# Fitting a nanobody to the helical face of a Bacillaceae stress protein

A helical surface that mixes charged, polar and greasy side chains is an awkward thing to bind. The binder has to cover the nonpolar parts while giving any polar group it buries a replacement for lost water. That is the problem at this site on a stress protein from Bacillaceae, where carboxylates, lysines and amides sit among leucines, a valine and a tyrosine.

Target sequence: MNFCSNKYKNYPWQHIVFFKFNEKSTNEYEQCLLDVLLSFKKTIPGIIELTAAFNDTDELDRIQGFRLGLQIIFENKQSLIEYAMNPNHLYFQKQLGPVFENAIVVDYPLKYEKKK

Starting nanobody (VHH): EVQLVESGGGTVQPGGSLRLSCEVSGTFSRILLMGWDRQAPGKQRELVATIYRDGITFYADSVKGRFAISRDKDKNTVYLEMNNLKPEDTAVYYCDVVTVDSDRGEADDSWGQGTQVTVSS

This is the structural model for those sequences.
């Protein structure tokens, strides 16, 4: 089976995660989790941009219980793969575990279109 | 402004021990983690050890079992106990701190000027 390869597979990659917390969580604990996420910009290589914040939408009926958002742009797909095993990410996962209920994860490459 | 002052470097023989310390002062957001990096001549700076606010630690494989990071509970001071030192540990050691301002969605890292550790006979 032949794949049409993209010769320049080093596109930046968007990584988006929304977190839902269980009943053991507190506002203070969720703040600590946010702090760890924000630190990734300085502790994890290959990040171009990172934002994290609590959900502040006016569309309250669409929250579905997801209170914390994370958005990362990685330099390439390899940086996203290595992020998964980075000690600082594993630390976050360990801290998240006791209060974790669910997450939504969206990953996609950022492919730029040529202007006419 | 954040200031970091490293101390405790010096020259020791192979198998010797040193204790590095670093005091963080100035105006800063919440400290999330503190740590030590090192840079040998002609090499890239590498992570040595990290300690989080809750006391969880990480070590580079090259120093596991020989180095121990700790912090003073009453001060913004971090220590690196270095035991069974080898010539390969010769480097400038930099203390670093990562601070977070979640109201602004910002993080900063700061390093000190470094302290020289030399392991030679």
């Amino acid at each position: 089976m032949n794949f049409c390869s993209n010769k320049y597979k080093n596109y930046p990659w968007q990584h988006i995660v929304f977190f839902k917390f269980n009943e053991k969580s507190t506002n203070e604990y969720e703040q600590c989790l946010l702090d760890v996420l924000l630190s990734f910009k300085k502790t994890i290589p290959g990040i171009i941009e990172l934002t994290a914040a609590f959900n502040d939408t006016d569309e309250l009926d669409r929250i579905q219980g997801f209170r914390l958002g994370l958005q990362i742009i990685f330099e390439n797909k390899q940086s996203l793969i290595e992020y998964a095993m980075n000690p600082n990410h594993l630390y976050f996962q360990k801290q998240l575990g006791p209060v974790f209920e669910n997450a939504i994860v969206v990953d996609y490459p950022l492919k730029y279109e040529k202007k006419k | 402004e954040v200031q970091l002052v490293e101390s405790g470097g010096g020259t020791v023989q192979p198998g010797g021990s040193l204790r590095l310390s670093c005091e963080v002062s100035g105006t800063f957001s919440r400290i999330l983690l503190m740590g030590w990096d090192r840079q040998a001549p002609g090499k890239q700076r590498e992570l040595v050890a990290t300690i989080y606010r809750d006391g969880i630690t990480f070590y580079a494989d090259s120093v596991k079992g020989r180095f121990a990071i700790s912090r003073d509970k009453d001060k913004n001071t971090v220590y690196l106990e270095m035991n069974n030192l080898k010539p390969e540990d010769t480097a400038v050691y930099y203390c670093d701190v990562v601070t977070v301002d979640s109201d602004r969605g910002e993080a900063d890292d700061s390093w000190g000027q470094g302290t020289q550790v030399t392991v030679s006979s």

All structures and outcomes here are computational predictions, and none has been measured in an experiment. Numbering runs sequentially along each chain and follows no antibody scheme. Each design is made from, and compared with, the best one so far, which I call the parent.

## Design 1: Tyr52→Pro

Tyr52→Pro in CDR2 ranks far lower than the parent. The tyrosine hydrogen-bonds to target Asn88 and rests against target Tyr91, whereas the proline variant has no reliable binding pose. Proline lacks both the hydroxyl and the aromatic ring, and it constrains the backbone, so any of these differences could be responsible.

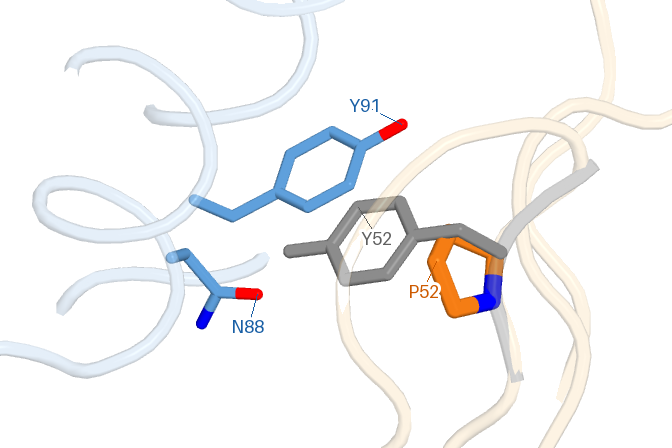
Tyr52→Pro overlaid on the parent's pose near target Asn88 and Tyr91, with the old side chain gray, the new one orange and target residues blue. Only one of the repeated predictions is pictured each time, with dashes for its possible hydrogen bonds; some don't hold up in repeat predictions, and the text doesn't count them.

## Design 2: Val100→Ile

With Val100→Ile in CDR3, the design falls far below the parent. The valine nestles against target Asp35, Leu38 and Ser39, and with isoleucine the complex can no longer be modeled with confidence. The mutation adds just one carbon, which suggests that this stretch of helix leaves little spare room.

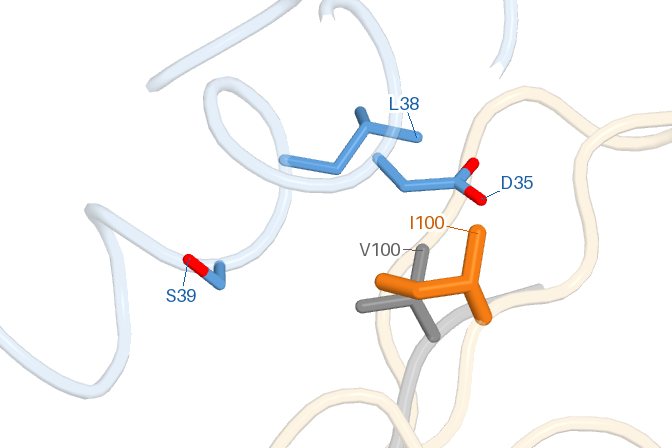
Val100→Ile beside target Asp35, Leu38 and Ser39.

## Design 3: Val98→Tyr

Val98→Tyr, also in CDR3, ranks much lower. The valine only grazes target Ser39, Lys42 and Thr43, and the variant finds no dependable placement. Light contact need not mean empty space, and a phenol ring may simply be too large here.

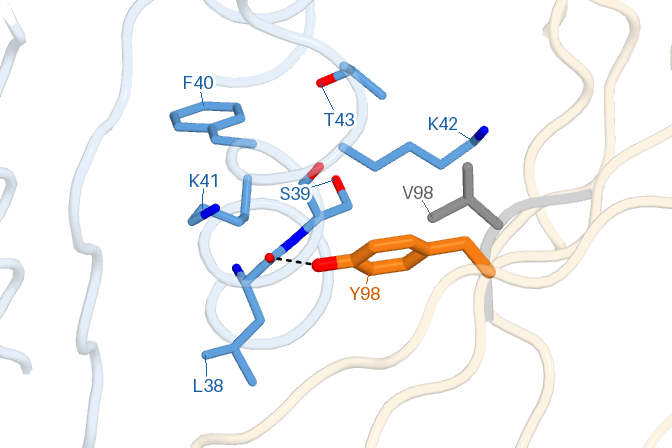
Val98→Tyr alongside the target segment from Leu38 to Thr43.

## Design 4: Val98→Ala and Gly105→Val

Combining Val98→Ala and Gly105→Val in CDR3 gives a far lower rank. In the parent, Val98 skims target Ser39, Lys42 and Thr43, while Gly105 just reaches target Leu38. The variant's pose is uncertain. Alanine might leave a gap, or the branched valine might strain the loop, but the effects cannot be separated.

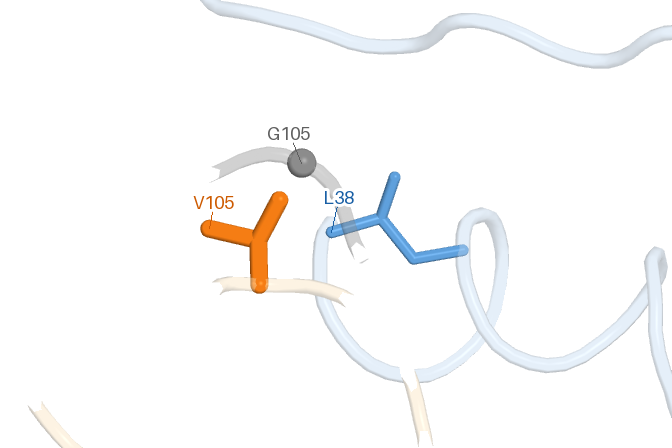
Gly105→Val superimposed on the parent's pose near target Leu38.

## Design 5: Asp109→Phe

The CDR3 mutation Asp109→Phe ranks below the parent by a large margin. Aspartate lies against target Lys42, and no trustworthy pose emerges with phenylalanine. A bulky, nonpolar ring is plausibly a poor substitute for a small polar group beside this lysine.

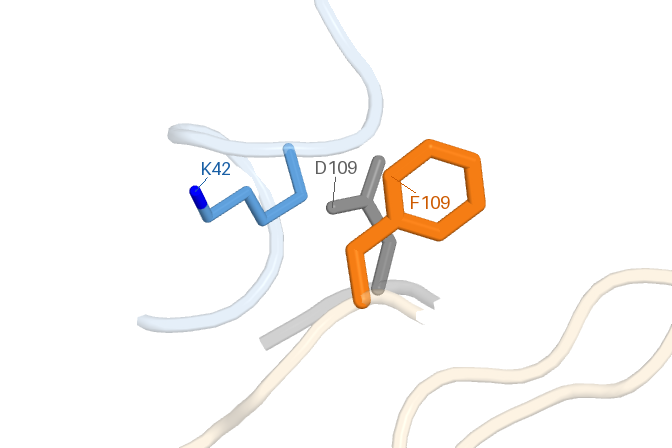
Asp109→Phe overlaid on the parent's pose beside target Lys42.

## Design 6: Leu33→Tyr

In CDR1, Leu33→Tyr sends the design far down the ranking. Leucine makes only glancing contact with target Thr43 and Asn88, and the tyrosine variant cannot be placed reliably. The longer, rigid side chain may crowd the target or the neighboring binder loops, though the contacts do not settle which.

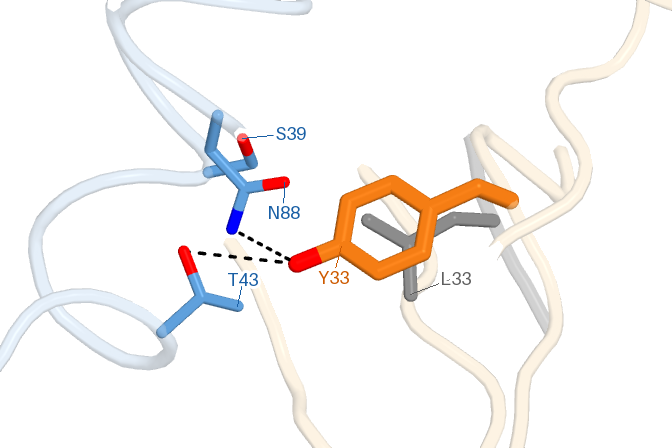
Leu33→Tyr near target Ser39, Thr43 and Asn88.

## Design 7: Ile56→Phe and Ala107→Gln

Ile56→Phe in CDR2 together with Ala107→Gln in CDR3 ranks far lower. Ile56 leans on target Tyr91, and Ala107 sits just within reach of target Leu38, Ser39 and Lys42. No convincing complex is predicted afterward. Both side chains grow, so crowding is a reasonable guess, but it could arise at either position.

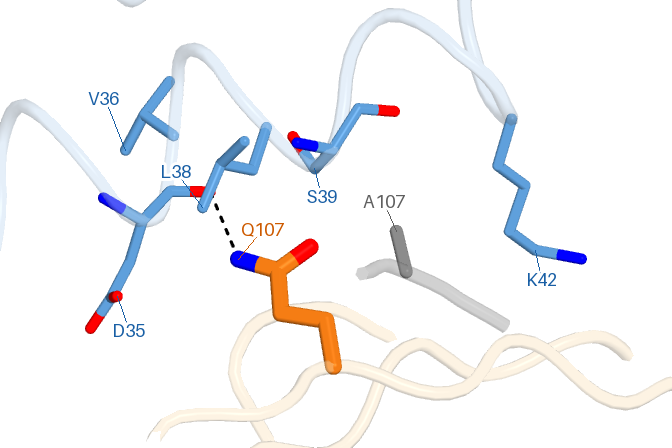
Ala107→Gln near target Leu38, Ser39 and Lys42.

## Design 8: Tyr52→Arg and Phe58→Tyr

The CDR2 pair Tyr52→Arg and Phe58→Tyr brings a large drop in rank. In the parent, Tyr52 engages target Asn88 and Tyr91, and Phe58 covers target Pro87 and Tyr91. The variant lacks a credible pose. Replacing a phenol with a flexible cation is the more drastic change, although the added hydroxyl at position 58 could also contribute.

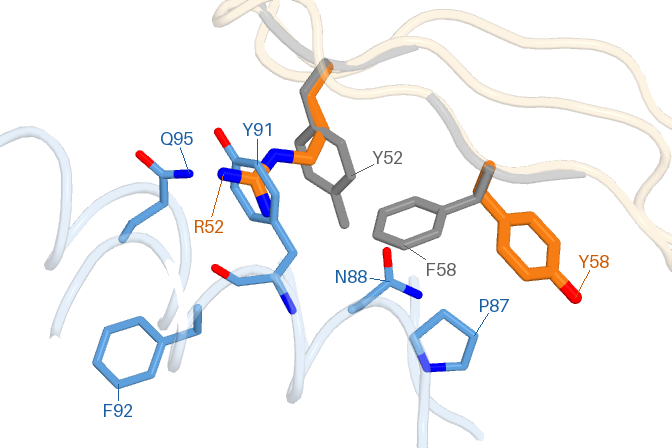
Tyr52→Arg and Phe58→Tyr superimposed on the parent's pose around target Pro87, Asn88 and Tyr91.

## Design 9: Arg30→Thr and Tyr52→Met

The design carrying Arg30→Thr in CDR1 and Tyr52→Met in CDR2 ranks much lower, and its binding pose is unresolved. Threonine cannot reproduce the arginine's salt bridge to target Asp35. Methionine is greasy enough to lie against target Tyr91 but is a poor stand-in for the hydroxyl that bonds to target Asn88. Either loss might account for the result.

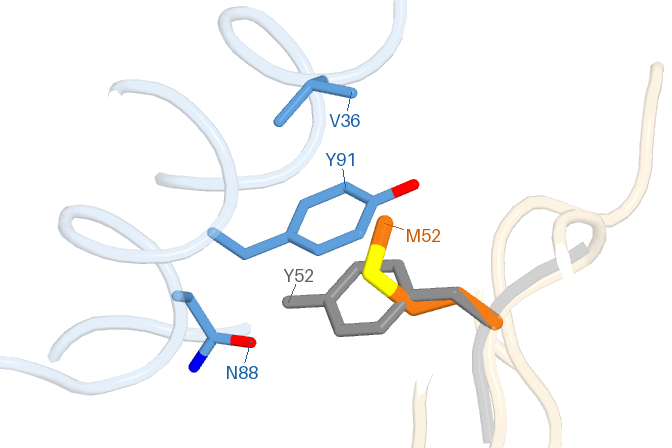
Tyr52→Met overlaid on the parent's pose near target Val36, Asn88 and Tyr91.

## Design 10: Arg30→Lys

Arg30→Lys in CDR1 ranks higher than the parent. Lysine forms the same salt bridge to target Asp35 that arginine does, so the contacts alone do not explain the gain. Its slimmer charged tip may be easier to accommodate beside the helix. This design becomes the parent.

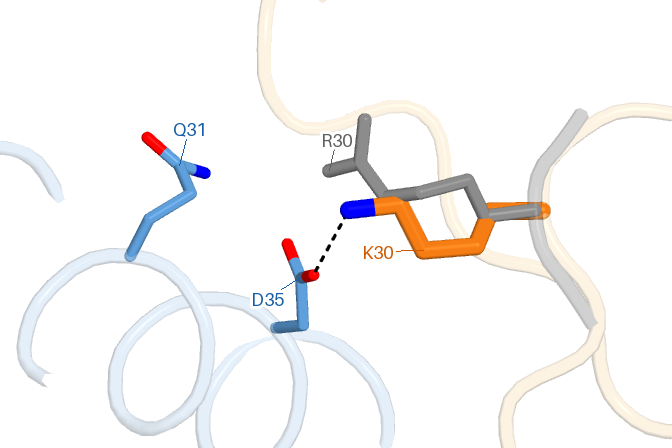
Arg30→Lys next to target Gln31 and Asp35.

## Design 11: Asp54→Asn and Asp109→Glu

Pairing Asp54→Asn in CDR2 with Asp109→Glu in CDR3 puts the design far below the new parent. Asp54 both touches and hydrogen-bonds to target Tyr91, while Asp109 meets target Lys42. Conservative as the mutations look, the modeled pose becomes unreliable. The neutral amide may be a weaker acceptor, or the longer glutamate may fit badly, and this pair cannot tell us which.

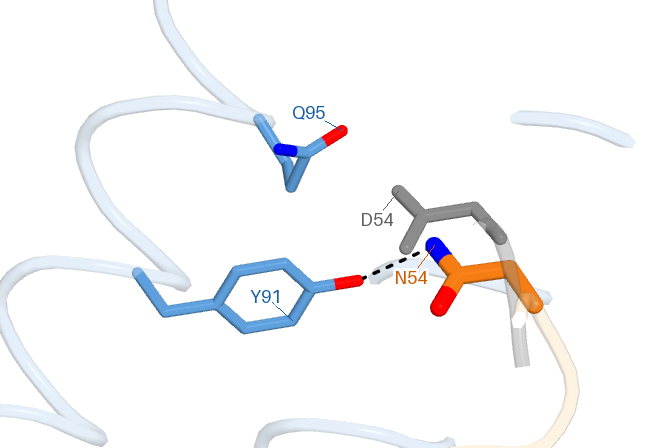
Asp54→Asn near target Tyr91 and Gln95.

## Design 12: Tyr52→Phe

On its own, Tyr52→Phe in CDR2 ranks far lower. Phenylalanine keeps a ring that could meet target Tyr91 but cannot hydrogen-bond to target Asn88, and the variant has no dependable pose. Because only the hydroxyl is removed, this is the cleanest evidence that it matters. Proline, arginine and methionine all lack that group too.

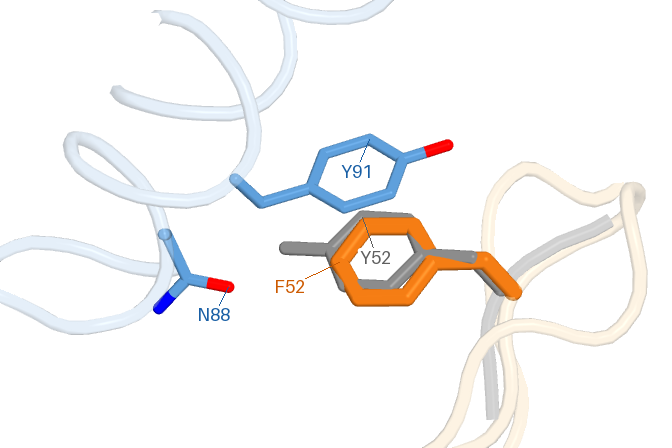
Tyr52→Phe superimposed on the parent's pose beside target Asn88 and Tyr91.

## Design 13: Ser102→Arg

Ser102→Arg in CDR3 moves the design above the parent. Serine hydrogen-bonds to target Gln31 and touches target Leu34. Arginine instead forms salt bridges with target Glu28 and Asp35, while lying along Gln31 and Asp35. A long cation suits these acids, which sit about two helical turns apart.

Some packing is lost elsewhere: binder Leu32, Val98 and Val100 let go of target Ser39, Thr43 and Leu38, respectively. The new charge pairing apparently outweighs that cost, and Arg102 joins Lys30 in the parent.

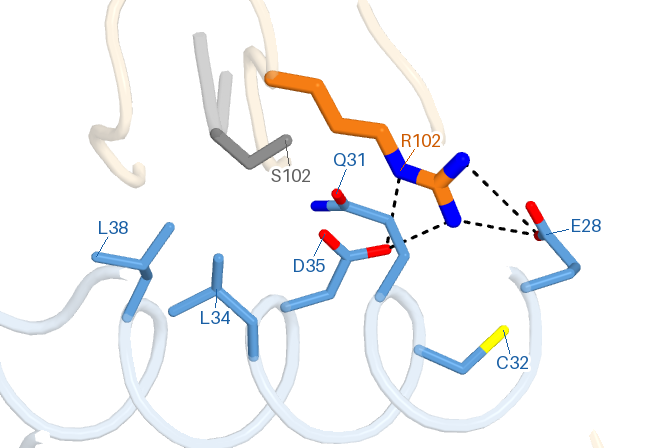
Ser102→Arg among target Glu28, Gln31, Leu34 and Asp35.

## Design 14: Leu32→Ile and Gly105→Asn

Together, Leu32→Ile in CDR1 and Gly105→Asn in CDR3 rank higher. Leucine contacts target Val36, and isoleucine reaches target Asp35 as well. Where glycine only brushes target Leu38, asparagine settles against it and hydrogen-bonds to the backbone of target Ala52, on a strand. The valine tried earlier at position 105 has no side-chain group for such a bond.

Binder Leu33 also gains contact with target Thr43, as does binder Val98 with target Ser39 and Lys42. The interface seems to close more snugly, though neither mutation can take the credit alone. Both are carried forward.

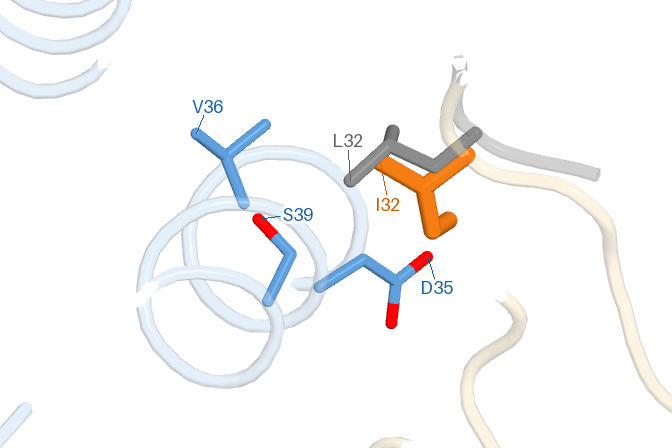
Leu32→Ile beside target Asp35, Val36 and Ser39.

## Design 15: Arg53→Phe

Arg53→Phe in CDR2 ranks about level with the parent. This arginine pairs with target Asp35 in the starting design but has no consistent target contact in the current parent, so there is probably little to lose. Phenylalanine picks up a contact with target Cys32 without a clear benefit. The parent keeps Arg53.

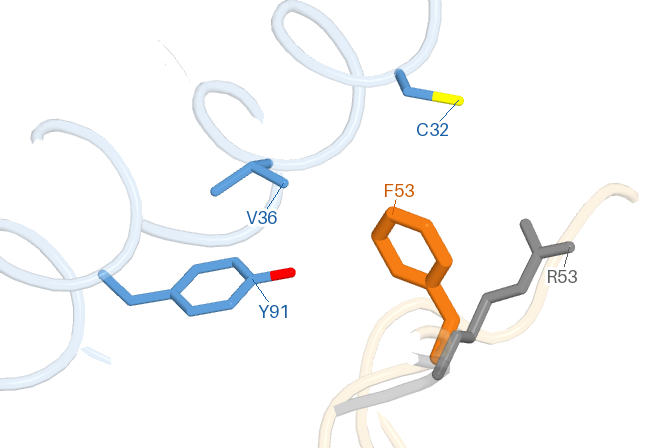
Arg53→Phe near target Cys32, Val36 and Tyr91.

## Design 16: Ile56→Val

Ile56→Val in CDR2 leaves the rank essentially unchanged. Both side chains rest on target Tyr91, suggesting that the smaller one supplies enough nonpolar surface. A salt bridge also appears between binder Asp109 and target Lys42, with no net gain. Ile56 stays.

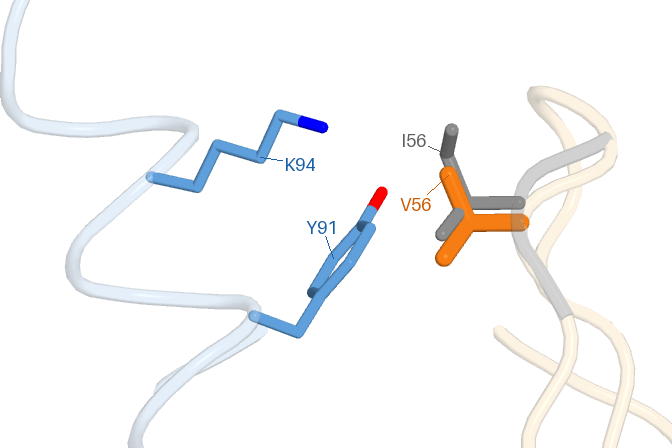
Ile56→Val near target Tyr91 and Lys94.

## Design 17: Asp109→Ser

With Asp109→Ser in CDR3, the design ranks neither clearly higher nor lower. Serine touches target Lys42 just as aspartate does, so the negative charge appears dispensable. Both designs with a larger residue here rank far lower, which points to size, although the glutamate comes with a second mutation. Asp109 is retained.

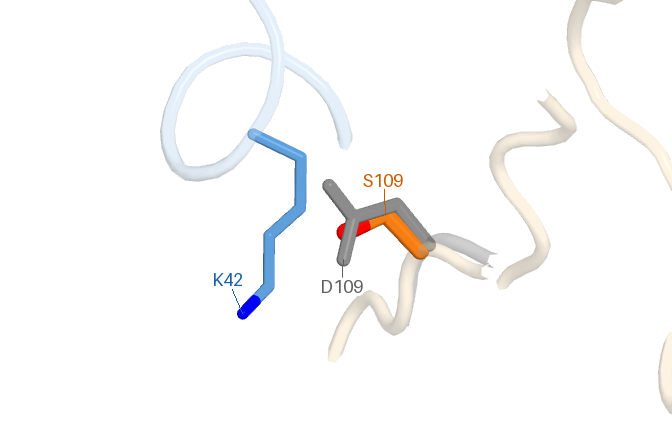
Asp109→Ser beside target Lys42.

## The resulting nanobody

The best overall is design 14, which carries Arg30→Lys, Leu32→Ile, Ser102→Arg and Gly105→Asn. It ranks far higher than the starting nanobody, and its interface is predicted with confidence.

Final sequence: EVQLVESGGGTVQPGGSLRLSCEVSGTFSKIILMGWDRQAPGKQRELVATIYRDGITFYADSVKGRFAISRDKDKNTVYLEMNNLKPEDTAVYYCDVVTVDRDRNEADDSWGQGTQVTVSS

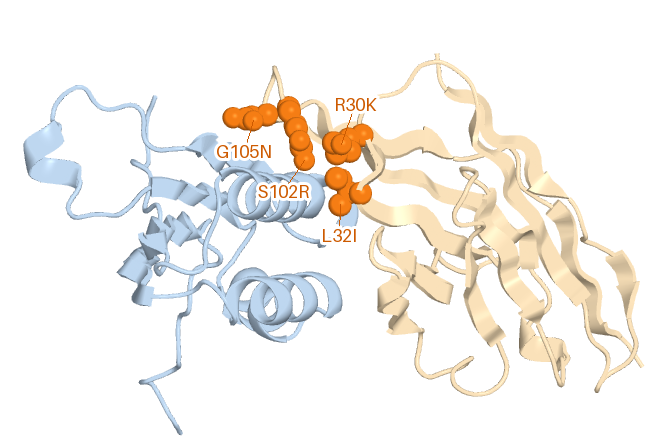
The final complex, with the target pale blue, the binder pale orange and the side chains that differ from the start shown as orange spheres.

## What this target wants from a binder

Around target Pro87, Asn88 and Tyr91, the predictions favor a tyrosine at binder position 52, with its hydroxyl available to Asn88. Binder Asp54 supplies a hydrogen bond to Tyr91, an isoleucine or valine at 56 rests on the same ring, and Phe58 covers Pro87.

At target Glu28 and Asp35, they favor a long positive side chain, supplied by binder Arg102. Lysine is preferred to arginine at binder position 30 when introduced, although neither Lys30 nor Arg53 is among the final design's steady contacts.

Along the target helix from Asp35 to Thr43, the modeled interface relies on modestly sized aliphatic residues: binder Ile32, Leu33, Val98 and Val100. Binder Asn105 extends it to the target's Ala52 backbone, though its benefit is seen only together with Ile32. Beside target Lys42, a small polar residue at binder position 109, aspartate or serine, appears sufficient.

The predictions argue against removing the Tyr52 hydroxyl, placing aromatic rings at binder positions 33, 98 or 109, or enlarging Val100 even to isoleucine. They favor keeping the close-fitting side chains compact and reaching out to the target's nearby polar groups with complementary ones.